A nanobody against a DNA-binding protein from Actinomycetota

Our target is a DNA-binding protein from Actinomycetota, or possibly one domain of it.

Target sequence: MSLKPIDPEIMELAEGEVRLLGGRCGSCGEITFPRRDSCPTCGADGVQPVRLADRGVLWSWTIQRFPPPSPPYLPDGDDFTPFGLGYVELPGEVIVETRLTESDPARLHIGMPMRLTGVEVPAETDSAAITFAFAPEHEEGS

The site spans several strands and the neighboring loops, including both ends of the chain. Our binder is a nanobody of 113 residues.

Starting sequence: EVQLVESGGGVVQPGGSLRLSCVASRIILSSSDVAWYRQTPGNQRDWLATIFVGDFKLYADSVKGRFTVSRDNAKNTVYLQMNSLRPEDTALYYCRDNTNGYWGQGTLVTVSS

The two are predicted to dock like this:
Amino acid sequence: MSLKPIDPEIMELAEGEVRLLGGRCGSCGEITFPRRDSCPTCGADGVQPVRLADRGVLWSWTIQRFPPPSPPYLPDGDDFTPFGLGYVELPGEVIVETRLTESDPARLHIGMPMRLTGVEVPAETDSAAITFAFAPEHEEGS
Amino acid sequence: EVQLVESGGGVVQPGGSLRLSCVASRIILSSSDVAWYRQTPGNQRDWLATIFVGDFKLYADSVKGRFTVSRDNAKNTVYLQMNSLRPEDTALYYCRDNTNGYWGQGTLVTVSS
């Protein structure tokens, strides 16, 4: 209807909310992200889609402070904005590689609670595309 | 406890404008994805707009270009500016903290001559 997910096989947008889609093996219960056609642990074919948790803990992070070194990256007219990259552990499920909405290293620490949100990415059409990110979970309690 | 309170509804003529407010207590809306929905009797709630934590905004096609969602962090408030209102916009309007799952009680908008 409005925006579409960057990859509908790994995420969905329902009622204006972002959700992650993984895979659960019907034989051994292994959870993967992205979902695979067969289980990487036991080899079974019965991997079913599963909606993953929308909260987890920061497992690791880095900050991309510079444009990638690949040509033709030129700074004429466009400033690079640093962004956070990291891994978020979803409890009892899987570790997800993700963009982080927080880019200040003083505000990030291993084990901090994180929650799923959506961010805009450029689209080739009039539509914007949405991808997922994790944000620090605030804070009504801090 | 946690409350979301919508306000700004009322009766307006077609083509008119209203600004709805969603004020929160005991939670911080700037840390949440916040959305607006509307409902007419006998129908499911329709999603209208979401403002994500990073201030990225999504709109349903039915309201894109006419409605604008925004937030004022100093007032812990999310707004829905509704322009070019039509009779089919008549509904009960709700805000929801989609991150934490809290609903407001709704504010009524009636678009009528």

Every structure and outcome here comes from a computational prediction, and real binding may differ. Numbering runs sequentially along each chain, not by an antibody scheme. Mutations are always in the nanobody, and the residues they touch are the target's. We compare each mutant with the baseline, the best design so far.

1. We begin with phenylalanine 56 to alanine, in CDR2, where the ring lies against the target's Leu3, Val119, Glu120 and Ile130. The predicted effect on binding is favorable, and this becomes the baseline. Alanine still reaches Glu120 and Ile130, while the binder's Thr50 and Leu58 now pack against Gly16, and its Val53 against Thr117. Removing the ring probably lets the loop settle closer.

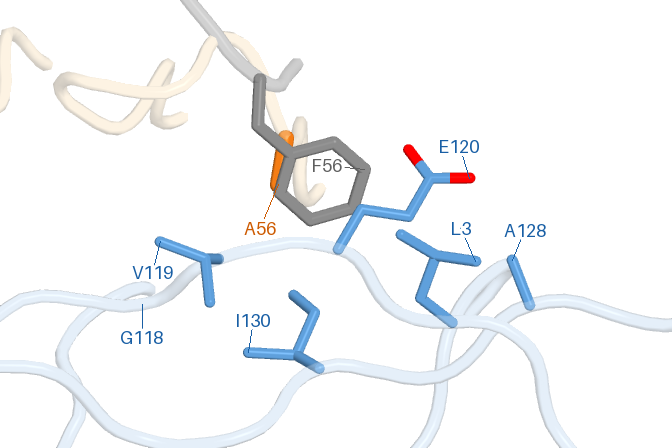
Phenylalanine 56 to alanine near the target's Leu3, Val119, Glu120 and Ile130, with the old side chain gray, the new one orange and target residues blue. The close-ups each come from a single predicted structure, whose polar contacts are dashed; only those that persist from model to model count as bonds in the text.

2. Next is tyrosine 59 to glutamate, at a CDR2 position that only brushes the target's Ser2. Here's the deal with this mutant: it is predicted to bind about the same, so the baseline stays. Glutamate merely grazes Met1 and Ser2, which suggests that neither side chain contributes much.

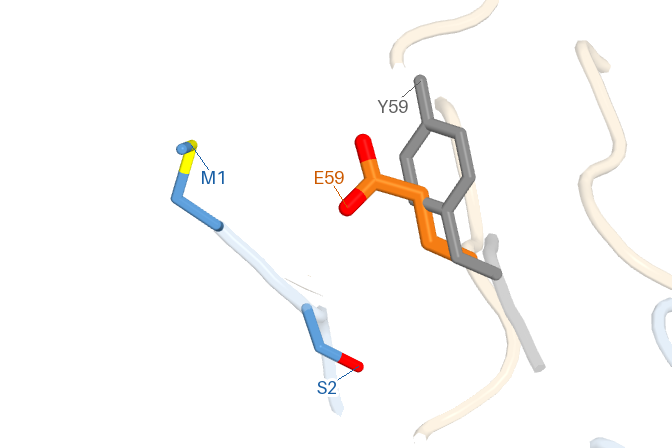
Tyrosine 59 to glutamate beside the target's Met1 and Ser2.

3. Now we combine serine 31 to leucine, phenylalanine 52 to leucine, leucine 58 to alanine and arginine 96 to lysine. The binder's Ser31 hydrogen-bonds through its backbone to Arg115, and its Arg96 forms a salt bridge with Glu17. Its Phe52 covers Val18, Gly118 and Ile130, and its Leu58 meets Leu3, Leu13, Gly16 and Ile130. The set seems unfavorable to predicted binding, and we drop it. Leu31 adds packing on the target's His138 and Glu139, but Leu52 loses Val18, Ala58 hardly touches anything, and Lys96 gives up the salt bridge. Any of these losses could be responsible.

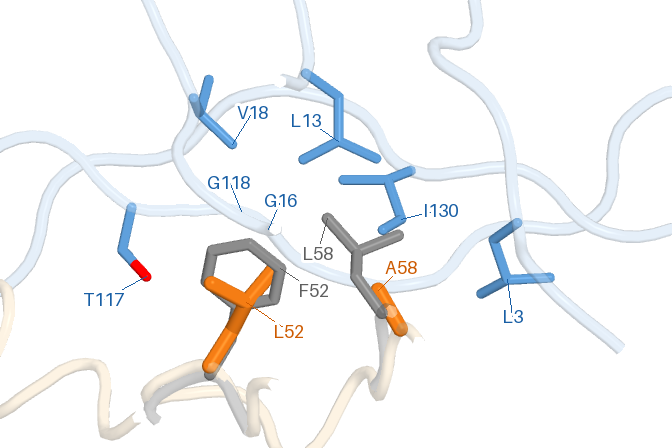
Phenylalanine 52 to leucine and leucine 58 to alanine, with the target's Leu3, Leu13, Val18 and Ile130.

4. This mutant carries threonine 50 to leucine, valine 53 to glutamine, leucine 58 to isoleucine and asparagine 98 to lysine. In the baseline, Thr50 hydrogen-bonds to the target's Gly16 backbone, Val53 rests on Thr117, Leu58 fills its patch around Leu3 and Leu13, and Asn98 skims Glu17 and Arg55. The modelled effect is unfavorable, so the baseline holds. Lys98 gains a salt bridge with Glu17, but Leu50 cannot supply the hydrogen bond, Gln53 makes only glancing contact, and Ile58 keeps just Leu13. Together, these losses may outweigh the new charge pair.

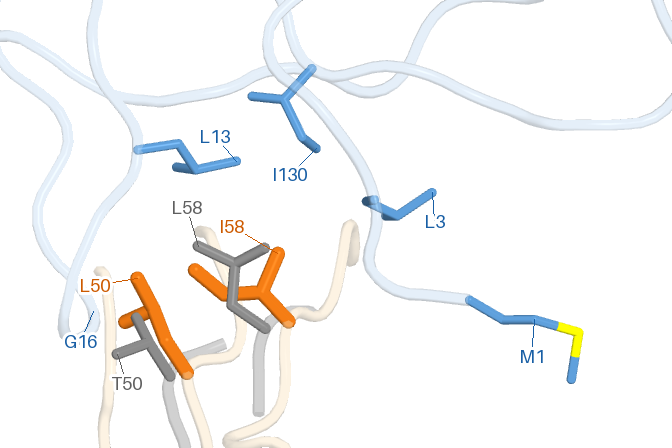
Leucine 58 to isoleucine and threonine 50 to leucine, with the target's Leu3, Leu13, Gly16 and Ile130.

5. We try tyrosine 59 to valine, again replacing the residue that brushes the target's Ser2. This one is expected to bind about as well, and we keep tyrosine. Valine makes no lasting contact. With aromatic, acidic and branched residues all comparable, the side chain here appears to matter little.

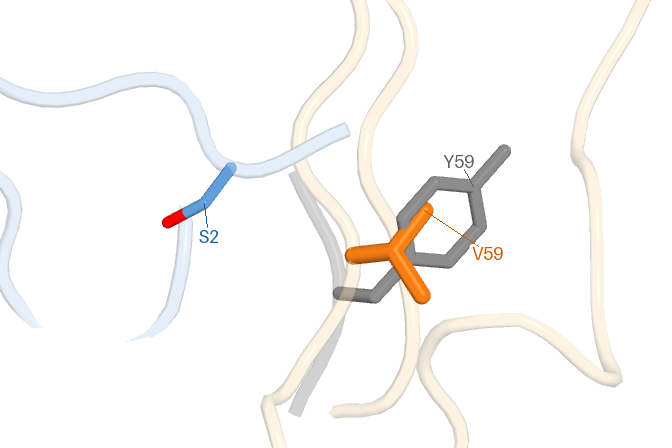
Tyrosine 59 to valine beside the target's Ser2.

6. Take phenylalanine 52 to arginine, replacing the CDR2 ring that sits on the target's Val18, Gly118 and Ile130. It seems this is highly unfavorable to predicted binding, and we discard it. No reliable bound arrangement emerges, so we have no new contacts to read. Burying a charge against this nonpolar surface is probably costly.

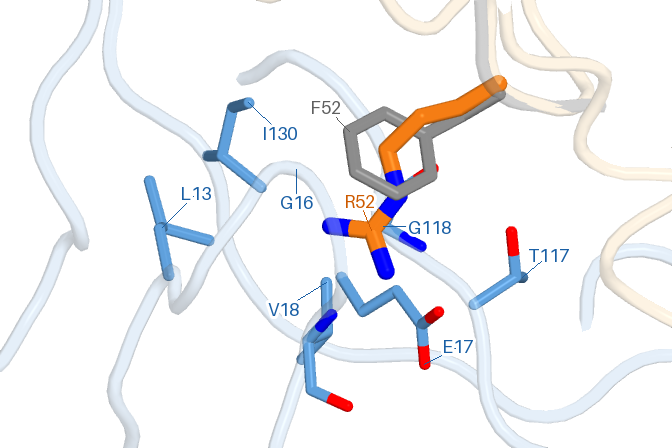
Phenylalanine 52 to arginine, laid onto the earlier design's pose, with the target's Val18, Gly118 and Ile130.

7. In CDR1 we change isoleucine 28 to threonine, where the original residue has no consistent contact with the target. The predicted effect is neutral, leaving the baseline unchanged. Threonine makes no consistent contact either, which likely explains the indifference.

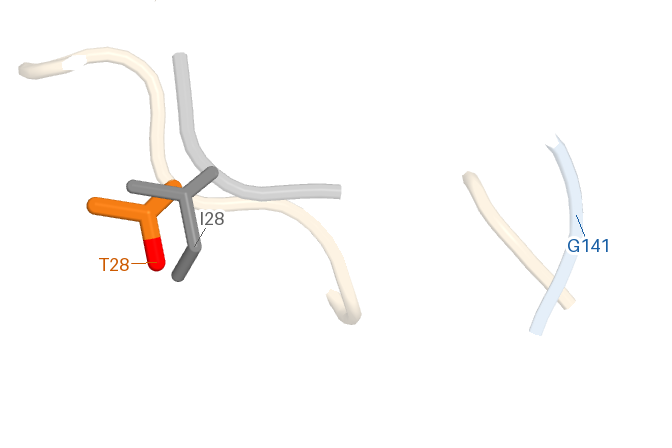
Isoleucine 28 to threonine, shown with the target's Gly141.

8. Then comes alanine 56 to valine, where the methyl group touches the target's Glu120 and Ile130. Here's the deal: the mutant is predicted to bind worse, so alanine stays. Valine meets Val119 and Glu120, but both it and the binder's Leu58 lose Ile130. Since alanine also outperforms phenylalanine, room here looks limited.

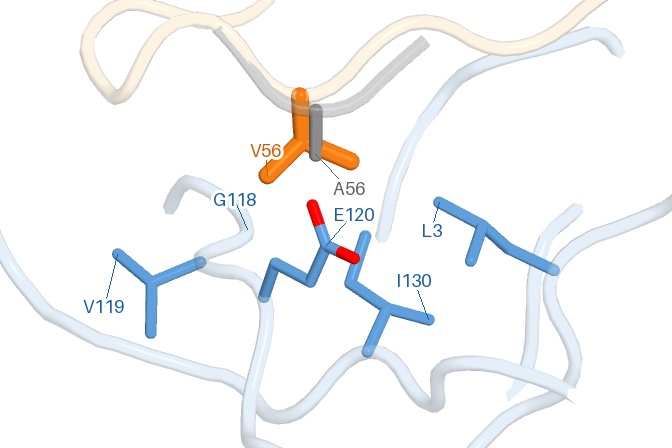
Alanine 56 to valine among the target's Val119, Glu120 and Ile130.

9. Consider phenylalanine 52 to asparagine, again at the ring covering the target's Val18, Gly118 and Ile130. This appears very damaging to predicted binding, and we set it aside. Once more, the complex cannot be placed with confidence. A small neutral amide fares badly just as arginine does, so the likely need is for a sizable nonpolar surface.

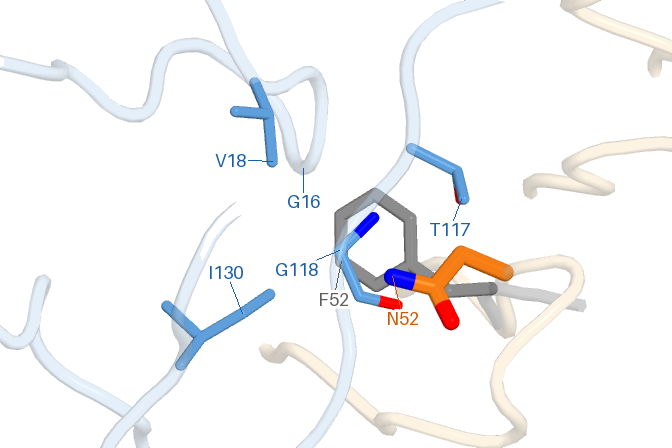
Phenylalanine 52 to asparagine, with the target's Val18, Gly118 and Ile130.

10. Back in CDR1, we make serine 31 to tyrosine, at the residue whose backbone hydrogen-bonds to the target's Arg115. The computed effect on binding is strongly favorable, and we adopt it as the baseline. Tyrosine keeps that bond and packs against His138, so ring-to-ring contact is a plausible source of the gain. Elsewhere, the binder's Trp47 and Leu58 pick up Met1 and its Val53 picks up Arg115, though Leu58 lets go of Ile130.

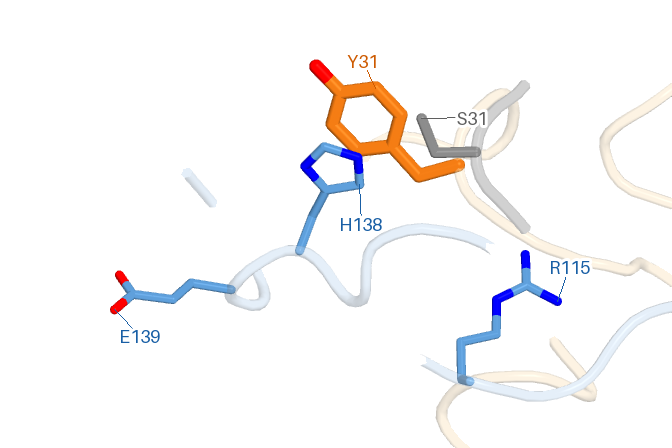
Serine 31 to tyrosine, with the target's Arg115, His138 and Glu139.

11. We now combine tyrosine 31 to leucine, alanine 56 to proline, leucine 58 to aspartate and threonine 99 to lysine. The binder's Tyr31 engages Arg115 and His138, its Ala56 touches Val119 and Glu120, and its Leu58 meets Met1, Leu3, Leu13 and Gly16. In CDR3, its Thr99 hydrogen-bonds to Arg55 and Arg115. This mutant is predicted to bind far worse, and we leave it behind. It yields no trustworthy pose. Aspartate among nonpolar residues, lysine beside arginines, a constraining proline and the missing ring are all suspects that we cannot separate.

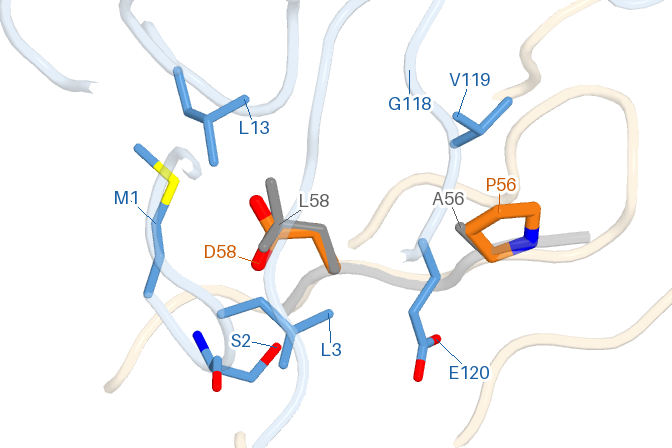
Leucine 58 to aspartate and alanine 56 to proline, laid onto the earlier design's pose, with the target's Leu3, Leu13, Val119 and Glu120.

12. Here we have serine 32 to arginine, valine 34 to threonine, glycine 54 to leucine and threonine 99 to aspartate. The binder's Ser32 grazes Arg115, its Val34 and Gly54 have no regular partners, and its Thr99 bonds to Arg55 and Arg115. The group seems favorable to predicted binding, and all four mutations enter the baseline. Arg32 hydrogen-bonds to the backbone of the target's His138 and Glu139, Leu54 reaches Thr101, and Thr34 stays out of contact. Asp99 keeps the backbone bond to Arg55 and forms a salt bridge with Arg115. The new polar contacts are appealing explanations, but no mutation is isolated.

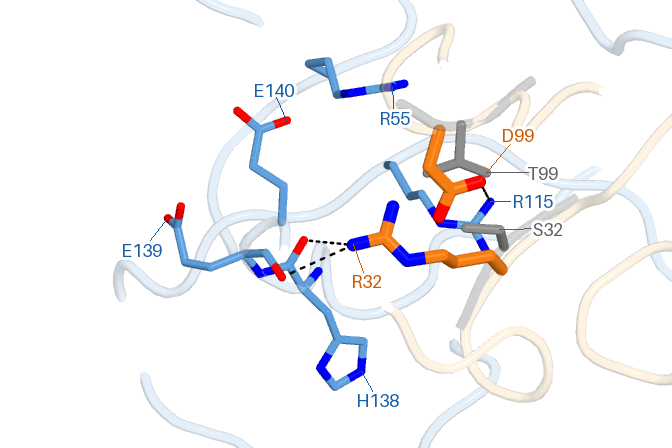
Threonine 99 to aspartate and serine 32 to arginine, with the target's Arg55, Arg115, His138 and Glu139.

13. Next we make tyrosine 31 to phenylalanine, at the residue holding the target's Arg115 and His138. The predicted effect is neutral, and tyrosine remains. Phenylalanine preserves both the backbone bond and the packing, suggesting that the ring matters and the hydroxyl is dispensable.

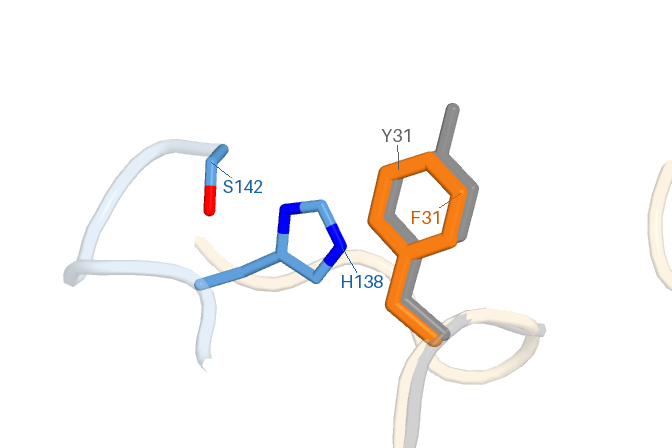
Tyrosine 31 to phenylalanine, with the target's His138 and Ser142.

14. We turn to leucine 58 to valine, where leucine nestles against the target's Met1, Leu3, Leu13 and Gly16. Here's the deal with this one: expected binding is about the same, so we retain leucine. Valine keeps Met1 and Leu3 and trades the others for Ile130. The binder's Thr50 loses its bond to Gly16, while its Trp47 gains one to the Glu15 backbone. These exchanges may roughly cancel.

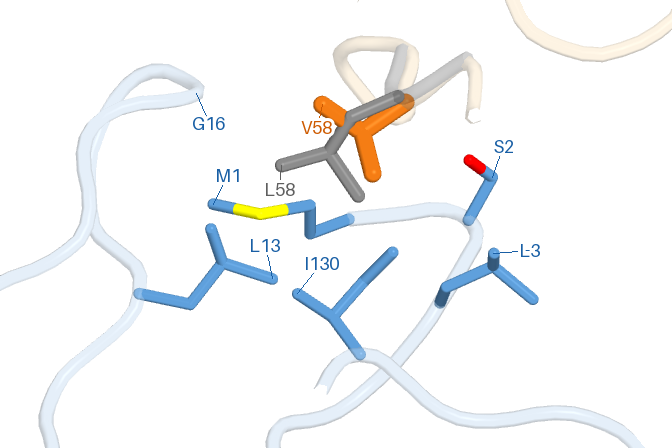
Leucine 58 to valine among the target's Met1, Leu3, Leu13 and Ile130.

15. Now take leucine 54 to alanine, trimming a CDR2 side chain that rests on the target's Thr101. It seems inconsequential for predicted binding, and the baseline stands. Alanine only skims Thr101, Gly118 and Val119, and the binder's Val53 also loses Thr101. That packing therefore probably adds little.

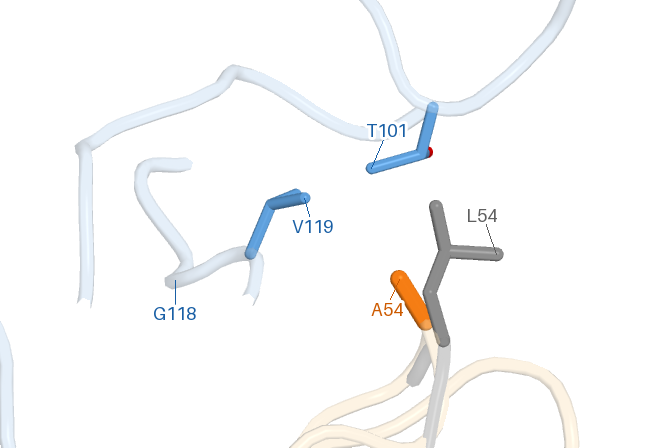
Leucine 54 to alanine, with the target's Thr101, Gly118 and Val119.

16. This mutant combines valine 53 to isoleucine, leucine 54 to glycine, lysine 57 to isoleucine and aspartate 99 to threonine. The binder's Val53 touches Thr101 and Thr117, its Leu54 touches Thr101, its Lys57 brushes Ser2 and Leu3, and its Asp99 engages Arg55 and Arg115. The predicted effect is unfavorable, so we keep the baseline. Ile53 swaps Thr101 for Ala135, while Gly54 and Ile57 make only faint contact. Thr99 cannot form the salt bridge, the binder's Tyr31 and Asp33 lose their bond and bridge to Arg115, and its Arg32 loses the bond to His138. This weakened network may be the cause, though we cannot blame one mutation.

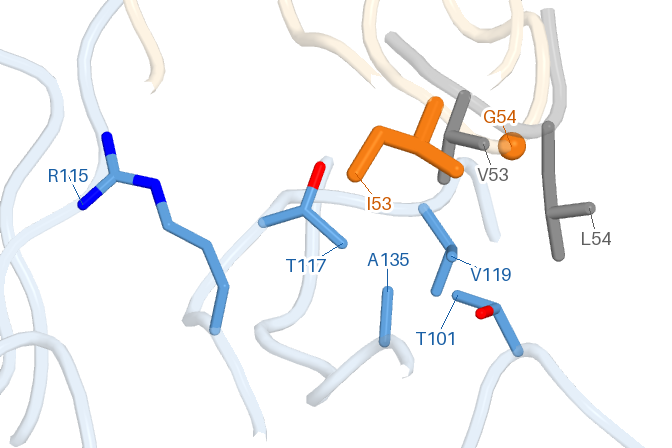
Valine 53 to isoleucine and leucine 54 to glycine, with the target's Thr101, Thr117 and Ala135.

The best design overall is mutant 12, which also inherits the mutations of mutants 1 and 10. It is predicted to bind far better than the starting nanobody, with a confidently modelled interface.

Final sequence: EVQLVESGGGVVQPGGSLRLSCVASRIILSYRDTAWYRQTPGNQRDWLATIFVLDAKLYADSVKGRFTVSRDNAKNTVYLQMNSLRPEDTALYYCRDNDNGYWGQGTLVTVSS

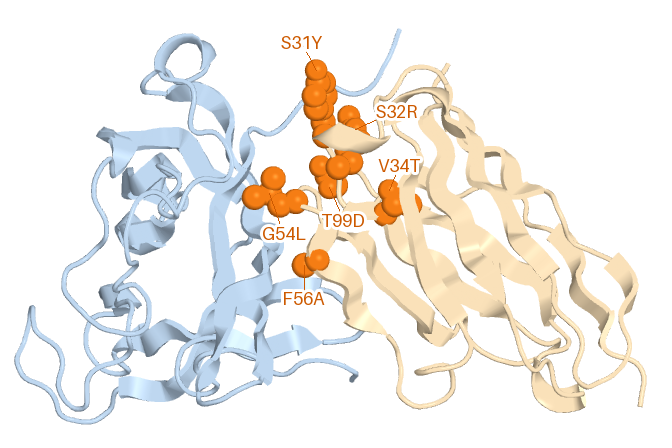
The final complex, with the target pale blue, the binder pale orange and side chains that differ from the start as orange spheres.

So what does this target want? The clearest predicted preferences are an aromatic ring at binder position 31 against the target's His138, phenylalanine at 52 over Val18 and Gly118, and a small alanine at 56 beside Val119 and Glu120. At 58, leucine and valine both suit the patch around Met1 and Leu3.

With less certainty, because they are never changed alone, the predictions favor the binder's polar contacts: Asp33 and Asp99 paired with the target's Arg115, Arg96 with Glu17, Arg32 with the backbone of His138 and Glu139, and Thr50 with the backbone of Gly16. Binder positions 28, 54 and 59 tolerate the single substitutions tried. The predictions argue against polar or charged residues at 52 and extra bulk at 56 and, more tentatively, against an acid at 58 or a positive charge at 99.